# Shaping a nanobody interface on an McjB C-terminal domain protein

A phenylalanine that directly follows two prolines in a loop is the most distinctive residue of the site examined here. It belongs to a Brevibacterium protein annotated as containing a microcin J25-processing protein McjB C-terminal domain, and the binder is a nanobody of 119 residues. All structures and effects on binding described below are computed by structure prediction, and none is measured experimentally.

Target sequence: MLIQLTVRVASIIQRRDSARLRELLTTIACRARPAAYEETNAIKEQVLTASPECRGNDACLTRSITIALLCRLRGRWPSWCVGVSLTPPFTAHAWVEAEDRVVEDILLVGDYRTFYKVEAGRSSRSAARP

Starting nanobody: QVQLQESGGGLVQSGGSLRLSCAASRNDVRFVIMGWYRQAPGNQRELVASIFGKDLTYYVDSVKGRFTISRDIAENTVYLQMNSLNPEDTAVYYCKGEYFEGVLFEDYWGKGTQVTVSS

Residues are numbered sequentially along each chain, without an antibody numbering scheme. Each step edits the best design so far, called the incumbent, and is compared with it.

## CDR1 and the phenylalanine loop

The first step, Ile33Pro in CDR1, is predicted to be strongly beneficial. The starting design cannot be placed reliably on the target, whereas the variant docks with Pro33 against the target's Val84 and Phe90. A compact, nonpolar ring suits these hydrophobic neighbors, and proline may also steady the loop, although without a starting pose the cause remains uncertain. This variant becomes the incumbent.

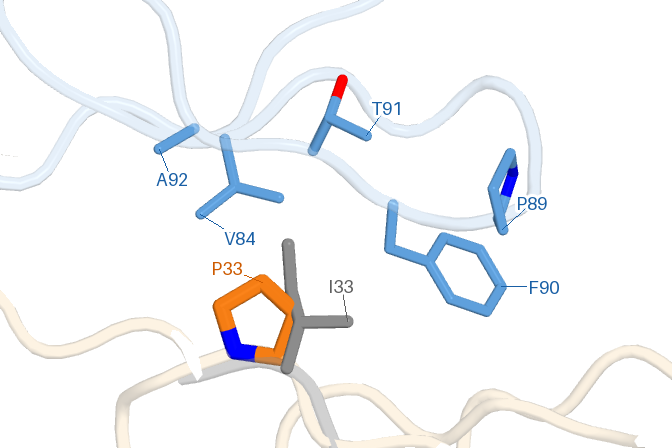
Ile33Pro near target Val84, Pro89 and Phe90, with the old side chain in gray, the new one in orange and target residues in blue. Each close-up shows one of several predicted models, with close polar atoms joined by dashes; the text counts only contacts that most of the models share.

## CDR3 and the surface around Ser18

With Phe100Gln+Leu104Asp, predicted affinity falls sharply. In the incumbent, Phe100 lies against the target's Val82, Val84, Ala92 and Phe115, and its backbone hydrogen-bonds to Ser18, while Leu104 meets target Ser18 and Leu61. The variant has no dependable binding mode. Placing polar groups against largely hydrophobic surfaces is a likely cause, but the blame cannot be divided between the edits, and both are discarded.

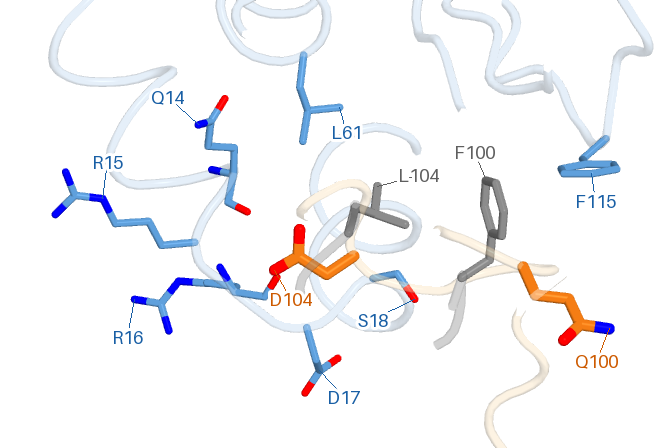
Phe100Gln+Leu104Asp, with target residues including Ser18, Leu61 and Phe115.

Val103Ile is predicted to be strongly deleterious. Val103 rests against the target's Arg15, and with isoleucine the complex no longer takes a well-defined form. The edit adds only a methylene group, which suggests that this part of CDR3 has little tolerance for extra bulk. Valine stays.

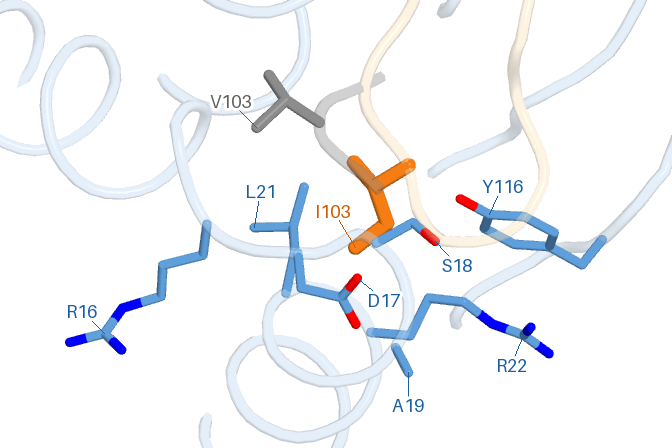
Val103Ile laid onto the incumbent's pose, near target Ser18, Leu21 and Arg22.

Gly102Asp lowers predicted affinity steeply. The backbone of Gly102 forms a hydrogen bond with the backbone of target Ser18, whereas the aspartate variant cannot be positioned with any assurance. Glycine permits close approaches and unusual backbone angles, which this particular arrangement of CDR3 may need. The incumbent is unchanged.

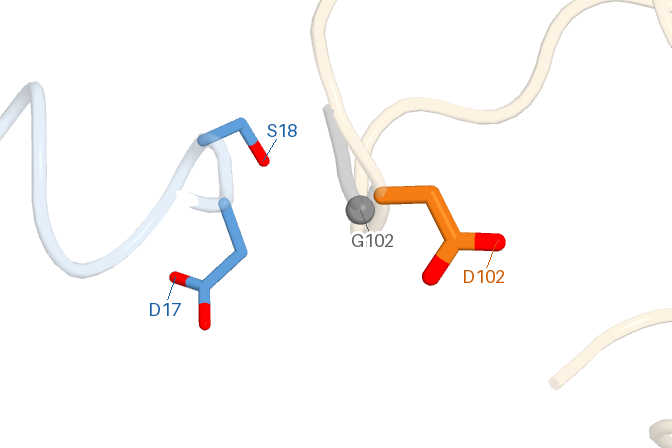
Gly102Asp beside target Asp17 and Ser18.

## CDR2 and CDR3 across the site

The next step, Phe52Leu+Gly102Asp, is predicted to be deleterious. In CDR2, Phe52 spans the target's Val84, Leu86, Phe90, Arg113 and Phe115, but the smaller leucine reaches only Val84 and Phe90. Asp102 merely grazes target Asp17 and Ser18, without the backbone bond that glycine makes. The binder's Phe100 also leaves Val84, and its Val103 leaves Arg15. The aromatic ring appears to cover this broad patch better, yet the pair fares less badly than Gly102Asp alone, so the loss cannot be assigned to leucine. Neither edit is kept.

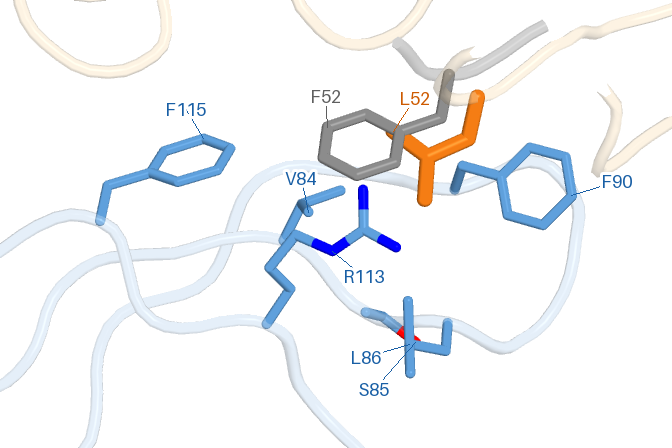
Phe52Leu among target Val84, Leu86, Phe90, Arg113 and Phe115.

## The flanks of CDR3

For Glu106Tyr, predicted affinity drops a long way. Glu106 has no persistent contact with the target, yet replacing it leaves the nanobody without a reliable placement. The contacts do not explain this result, and the edit is set aside.

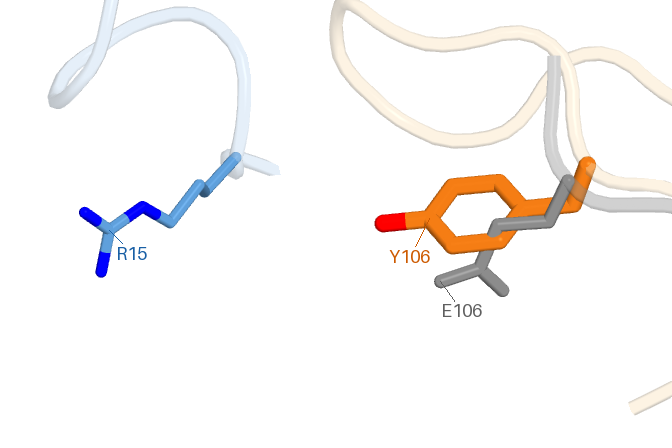
Glu106Tyr laid onto the incumbent's pose, with target Arg15.

Predicted affinity rises with Glu98Thr. Glu98 hydrogen-bonds to the backbone of target Ala92, which the shorter threonine only brushes, and the binder's Pro33 loses its contact with Phe90. The gain therefore comes despite lost interactions. One possibility is that holding a carboxylate beside this hydrophobic surface costs more in desolvation than its hydrogen bond repays. Thr98 joins Pro33 in the incumbent.

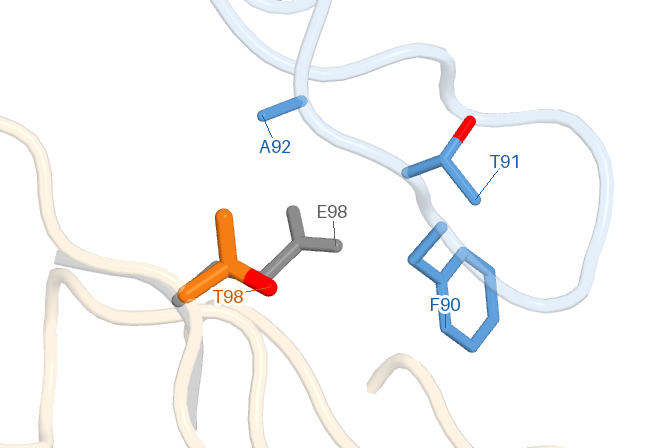
Glu98Thr beside target Phe90, Thr91 and Ala92.

## CDR1 and CDR2 around Phe90

Pro33Trp is predicted to be highly deleterious. Pro33 sits against target Val84, and the tryptophan variant yields no trustworthy docking. An indole ring is hydrophobic but probably too large for the space between Val84 and the Phe90 loop. Proline is retained.

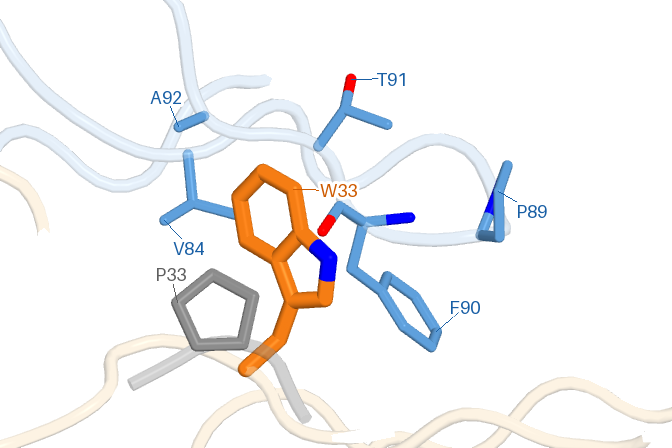
Pro33Trp laid onto the incumbent's pose, near target Val84, Pro89 and Phe90.

Under Thr57Phe, in CDR2, predicted affinity falls. Both threonine and phenylalanine make only glancing contact with target Phe90, so the added ring finds little to bury itself against. Elsewhere in the binder, Pro33 regains Phe90, while Gly102 loses a backbone hydrogen bond to target Ser18. That distant loss may contribute, though the link is unclear. The edit is not carried forward.

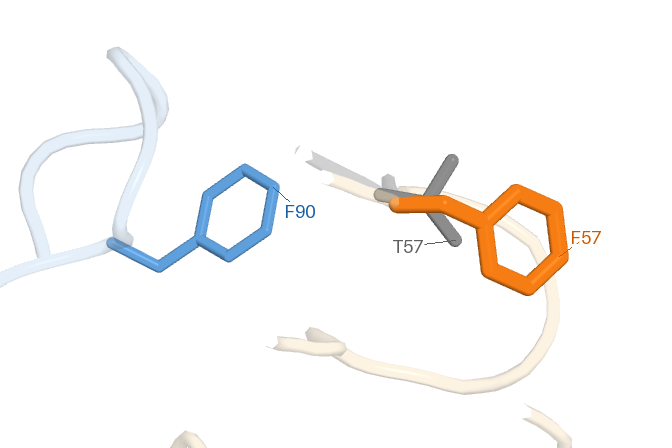
Thr57Phe with target Phe90.

Ile51Thr, also in CDR2, is predicted to be neutral. Either side chain only skims target Phe90, and the binder's Leu56 picks up a contact with target Leu86 to no evident benefit. Position 51 seems too peripheral for this change in polarity to matter, and the incumbent keeps isoleucine.

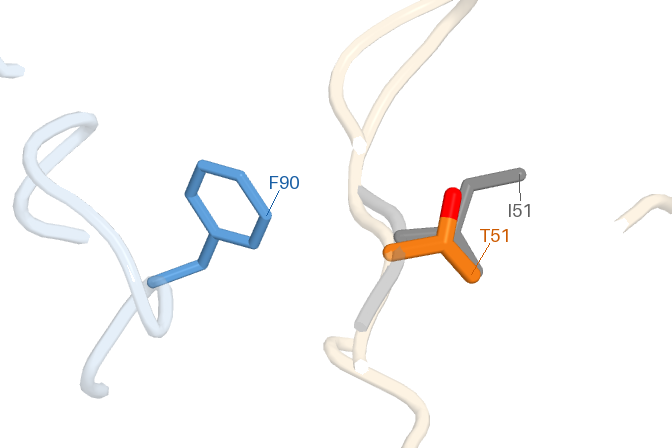
Ile51Thr with target Phe90.

## CDR3 and the helix bearing Arg22

Glu106Tyr, now made in the presence of Thr98, is predicted to be beneficial. Neither the old nor the new side chain holds a lasting contact with the target, but the surroundings shift. The backbone hydrogen bonds from the binder's Phe100 and Gly102 to target Ser18 give way to one from Glu101. Val103 gains target Leu21, and Pro33 again meets Phe90. The effect thus appears indirect, through a resettling of CDR3. Because only position 98 separates this step from the earlier attempt, the value of tyrosine evidently depends on the rest of the loop. Tyr106 enters the incumbent.

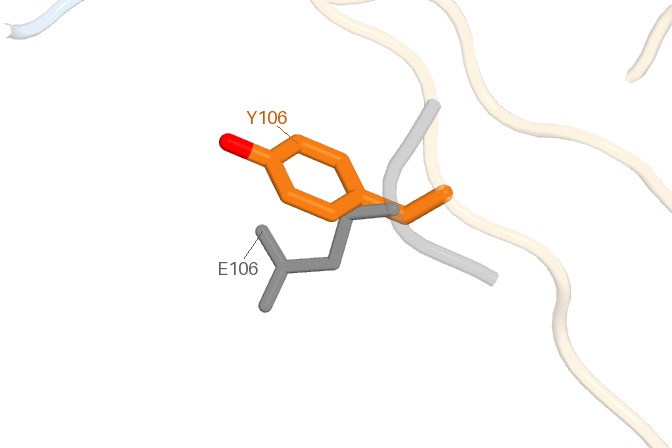
Glu106Tyr, with no target residue close enough to be drawn.

Val103Ile on this background is predicted to be deleterious. Val103 now nestles among the target's Ser18, Leu21, Arg22, Trp80 and Tyr116, with its backbone hydrogen-bonded to Ser18. Isoleucine preserves the bond and most of these neighbors but loses the close fit against Ser18. The pocket seems sized for the smaller side chain, and valine remains.

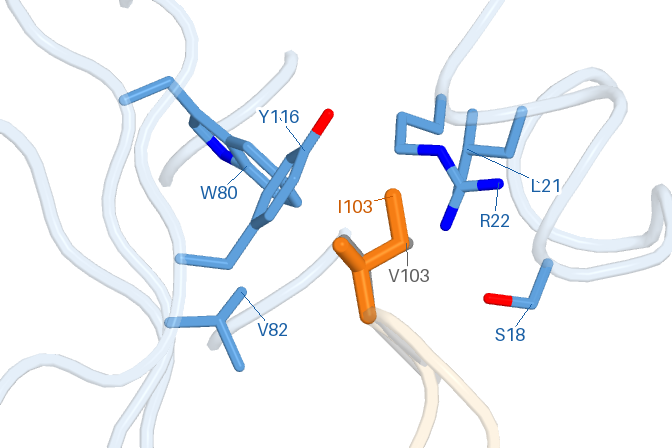
Val103Ile among target Ser18, Leu21, Arg22, Trp80 and Tyr116.

The paired edit Pro33Ile+Gly102Asp raises predicted affinity. Ile33, the starting residue, contacts target Val84 and Phe90 just as proline does. Where Gly102 only grazes Ser18 and Tyr116, Asp102 lies against target Ser18 and Ala19 and forms a salt bridge with Arg22. The binder's Tyr58 gains target Pro89, Phe105 gains Gly83, and the Leu104 backbone bonds to Ser18. Meanwhile, Ser50 loosens against Pro89 and Phe100 withdraws from Gly83 and Val84.

The salt bridge is an attractive explanation, since the resettled loop may now present aspartate to Arg22, whereas earlier it lay near the like-charged Asp17. However, neither edit is tested alone on this background, so the credit belongs to the pair. Both are carried forward.

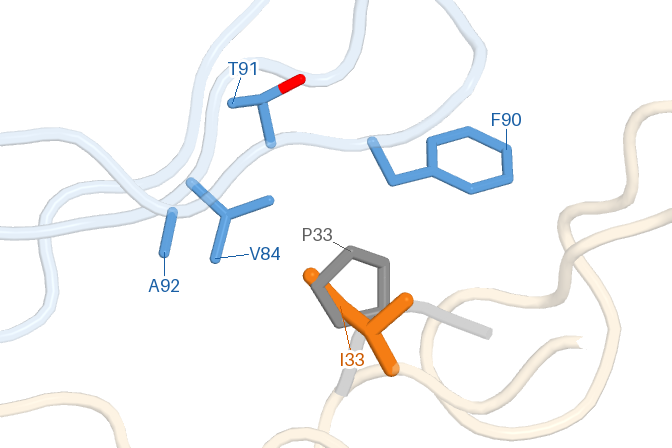
Pro33Ile near target Val84, Phe90, Thr91 and Ala92.

Tyr106Leu leaves predicted affinity essentially unchanged. In the current incumbent, Tyr106 leans on target Ser18 and hydrogen-bonds to its backbone, while leucine makes no sustained contact. These interactions therefore seem dispensable, consistent with an indirect role for position 106. Tyrosine stays.

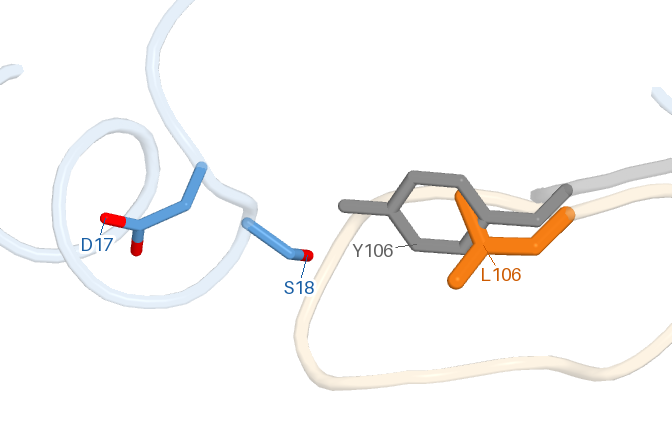
Tyr106Leu near target Asp17 and Ser18.

## CDR2 and the backbone at Pro89

Ser50Arg is predicted to be severely deleterious. Ser50 hydrogen-bonds to the backbone of target Pro89 and sits against Phe90. Arginine bonds to the backbone of both and lies along Pro89, while the binder's Ile33 gains target Thr91 and Phe100 returns to Gly83 and Val84. Against this, Asp102 loses target Ala19, Phe105 loses Gly83, and the backbone bond from Val103 to Ser18 disappears. The long, charged side chain plausibly shifts the nanobody enough to unseat CDR3, outweighing its local gains. The edit is rejected.

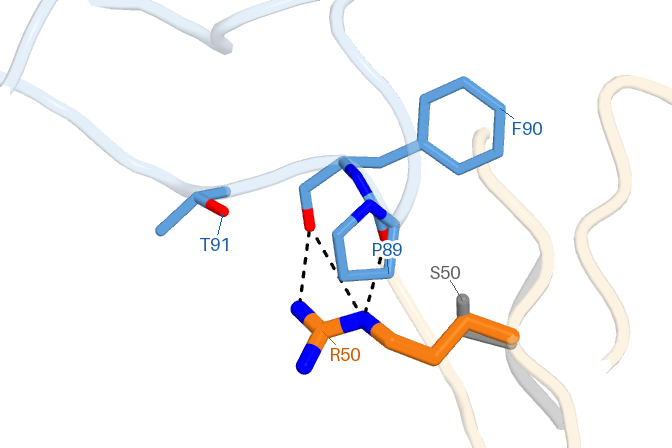
Ser50Arg beside target Pro89, Phe90 and Thr91.

## The assembled interface

The best design overall carries Glu98Thr+Gly102Asp+Glu106Tyr, with position 33 restored to isoleucine. Its predicted binding is far better than that of the start, and its interface is modelled with confidence.

Final nanobody: QVQLQESGGGLVQSGGSLRLSCAASRNDVRFVIMGWYRQAPGNQRELVASIFGKDLTYYVDSVKGRFTISRDIAENTVYLQMNSLNPEDTAVYYCKGTYFEDVLFYDYWGKGTQVTVSS

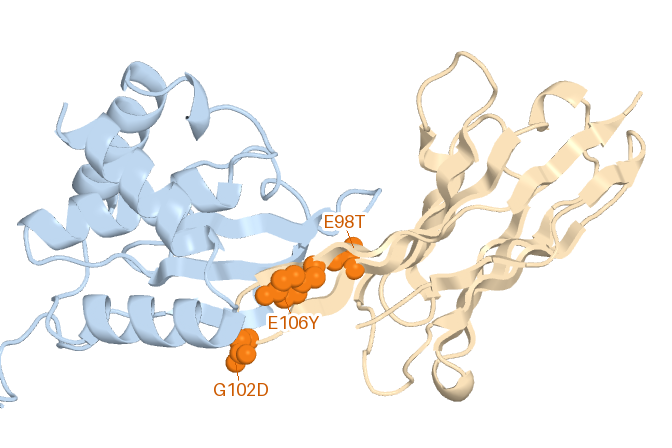
The final complex, with the target in pale blue, the binder in pale orange and the side chains that differ from the start as orange spheres.

The predictions favor a binder that covers the target's hydrophobic loop and strands while fitting CDR3 against the helix from Ser18 to Arg22. Around the loop, that means a nonpolar residue of modest size at binder position 33, a small hydrogen-bonding serine at 50 and the broad ring of Phe52. The binder's Leu47, Leu56 and Tyr58 complete this surface but are not varied here.

In CDR3, the favored design sets Phe100 and Phe105 against target Val82 and Phe115, Val103 in the pocket by Trp80, and Leu104 against Leu21 and Leu61, with backbone hydrogen bonds to Ser18. Threonine is preferred to glutamate at 98. Aspartate at 102 pairs with target Arg22, but is favored only alongside Ile33, Thr98 and Tyr106. In that setting, position 106 accepts tyrosine or leucine.

The predictions disfavor extra bulk at binder positions 33, 50, 57 and 103, and polar replacements at 100 and 104 together. They also caution against judging an edit by its own hydrogen bonds, or assuming that its effect persists once the surrounding loop has changed.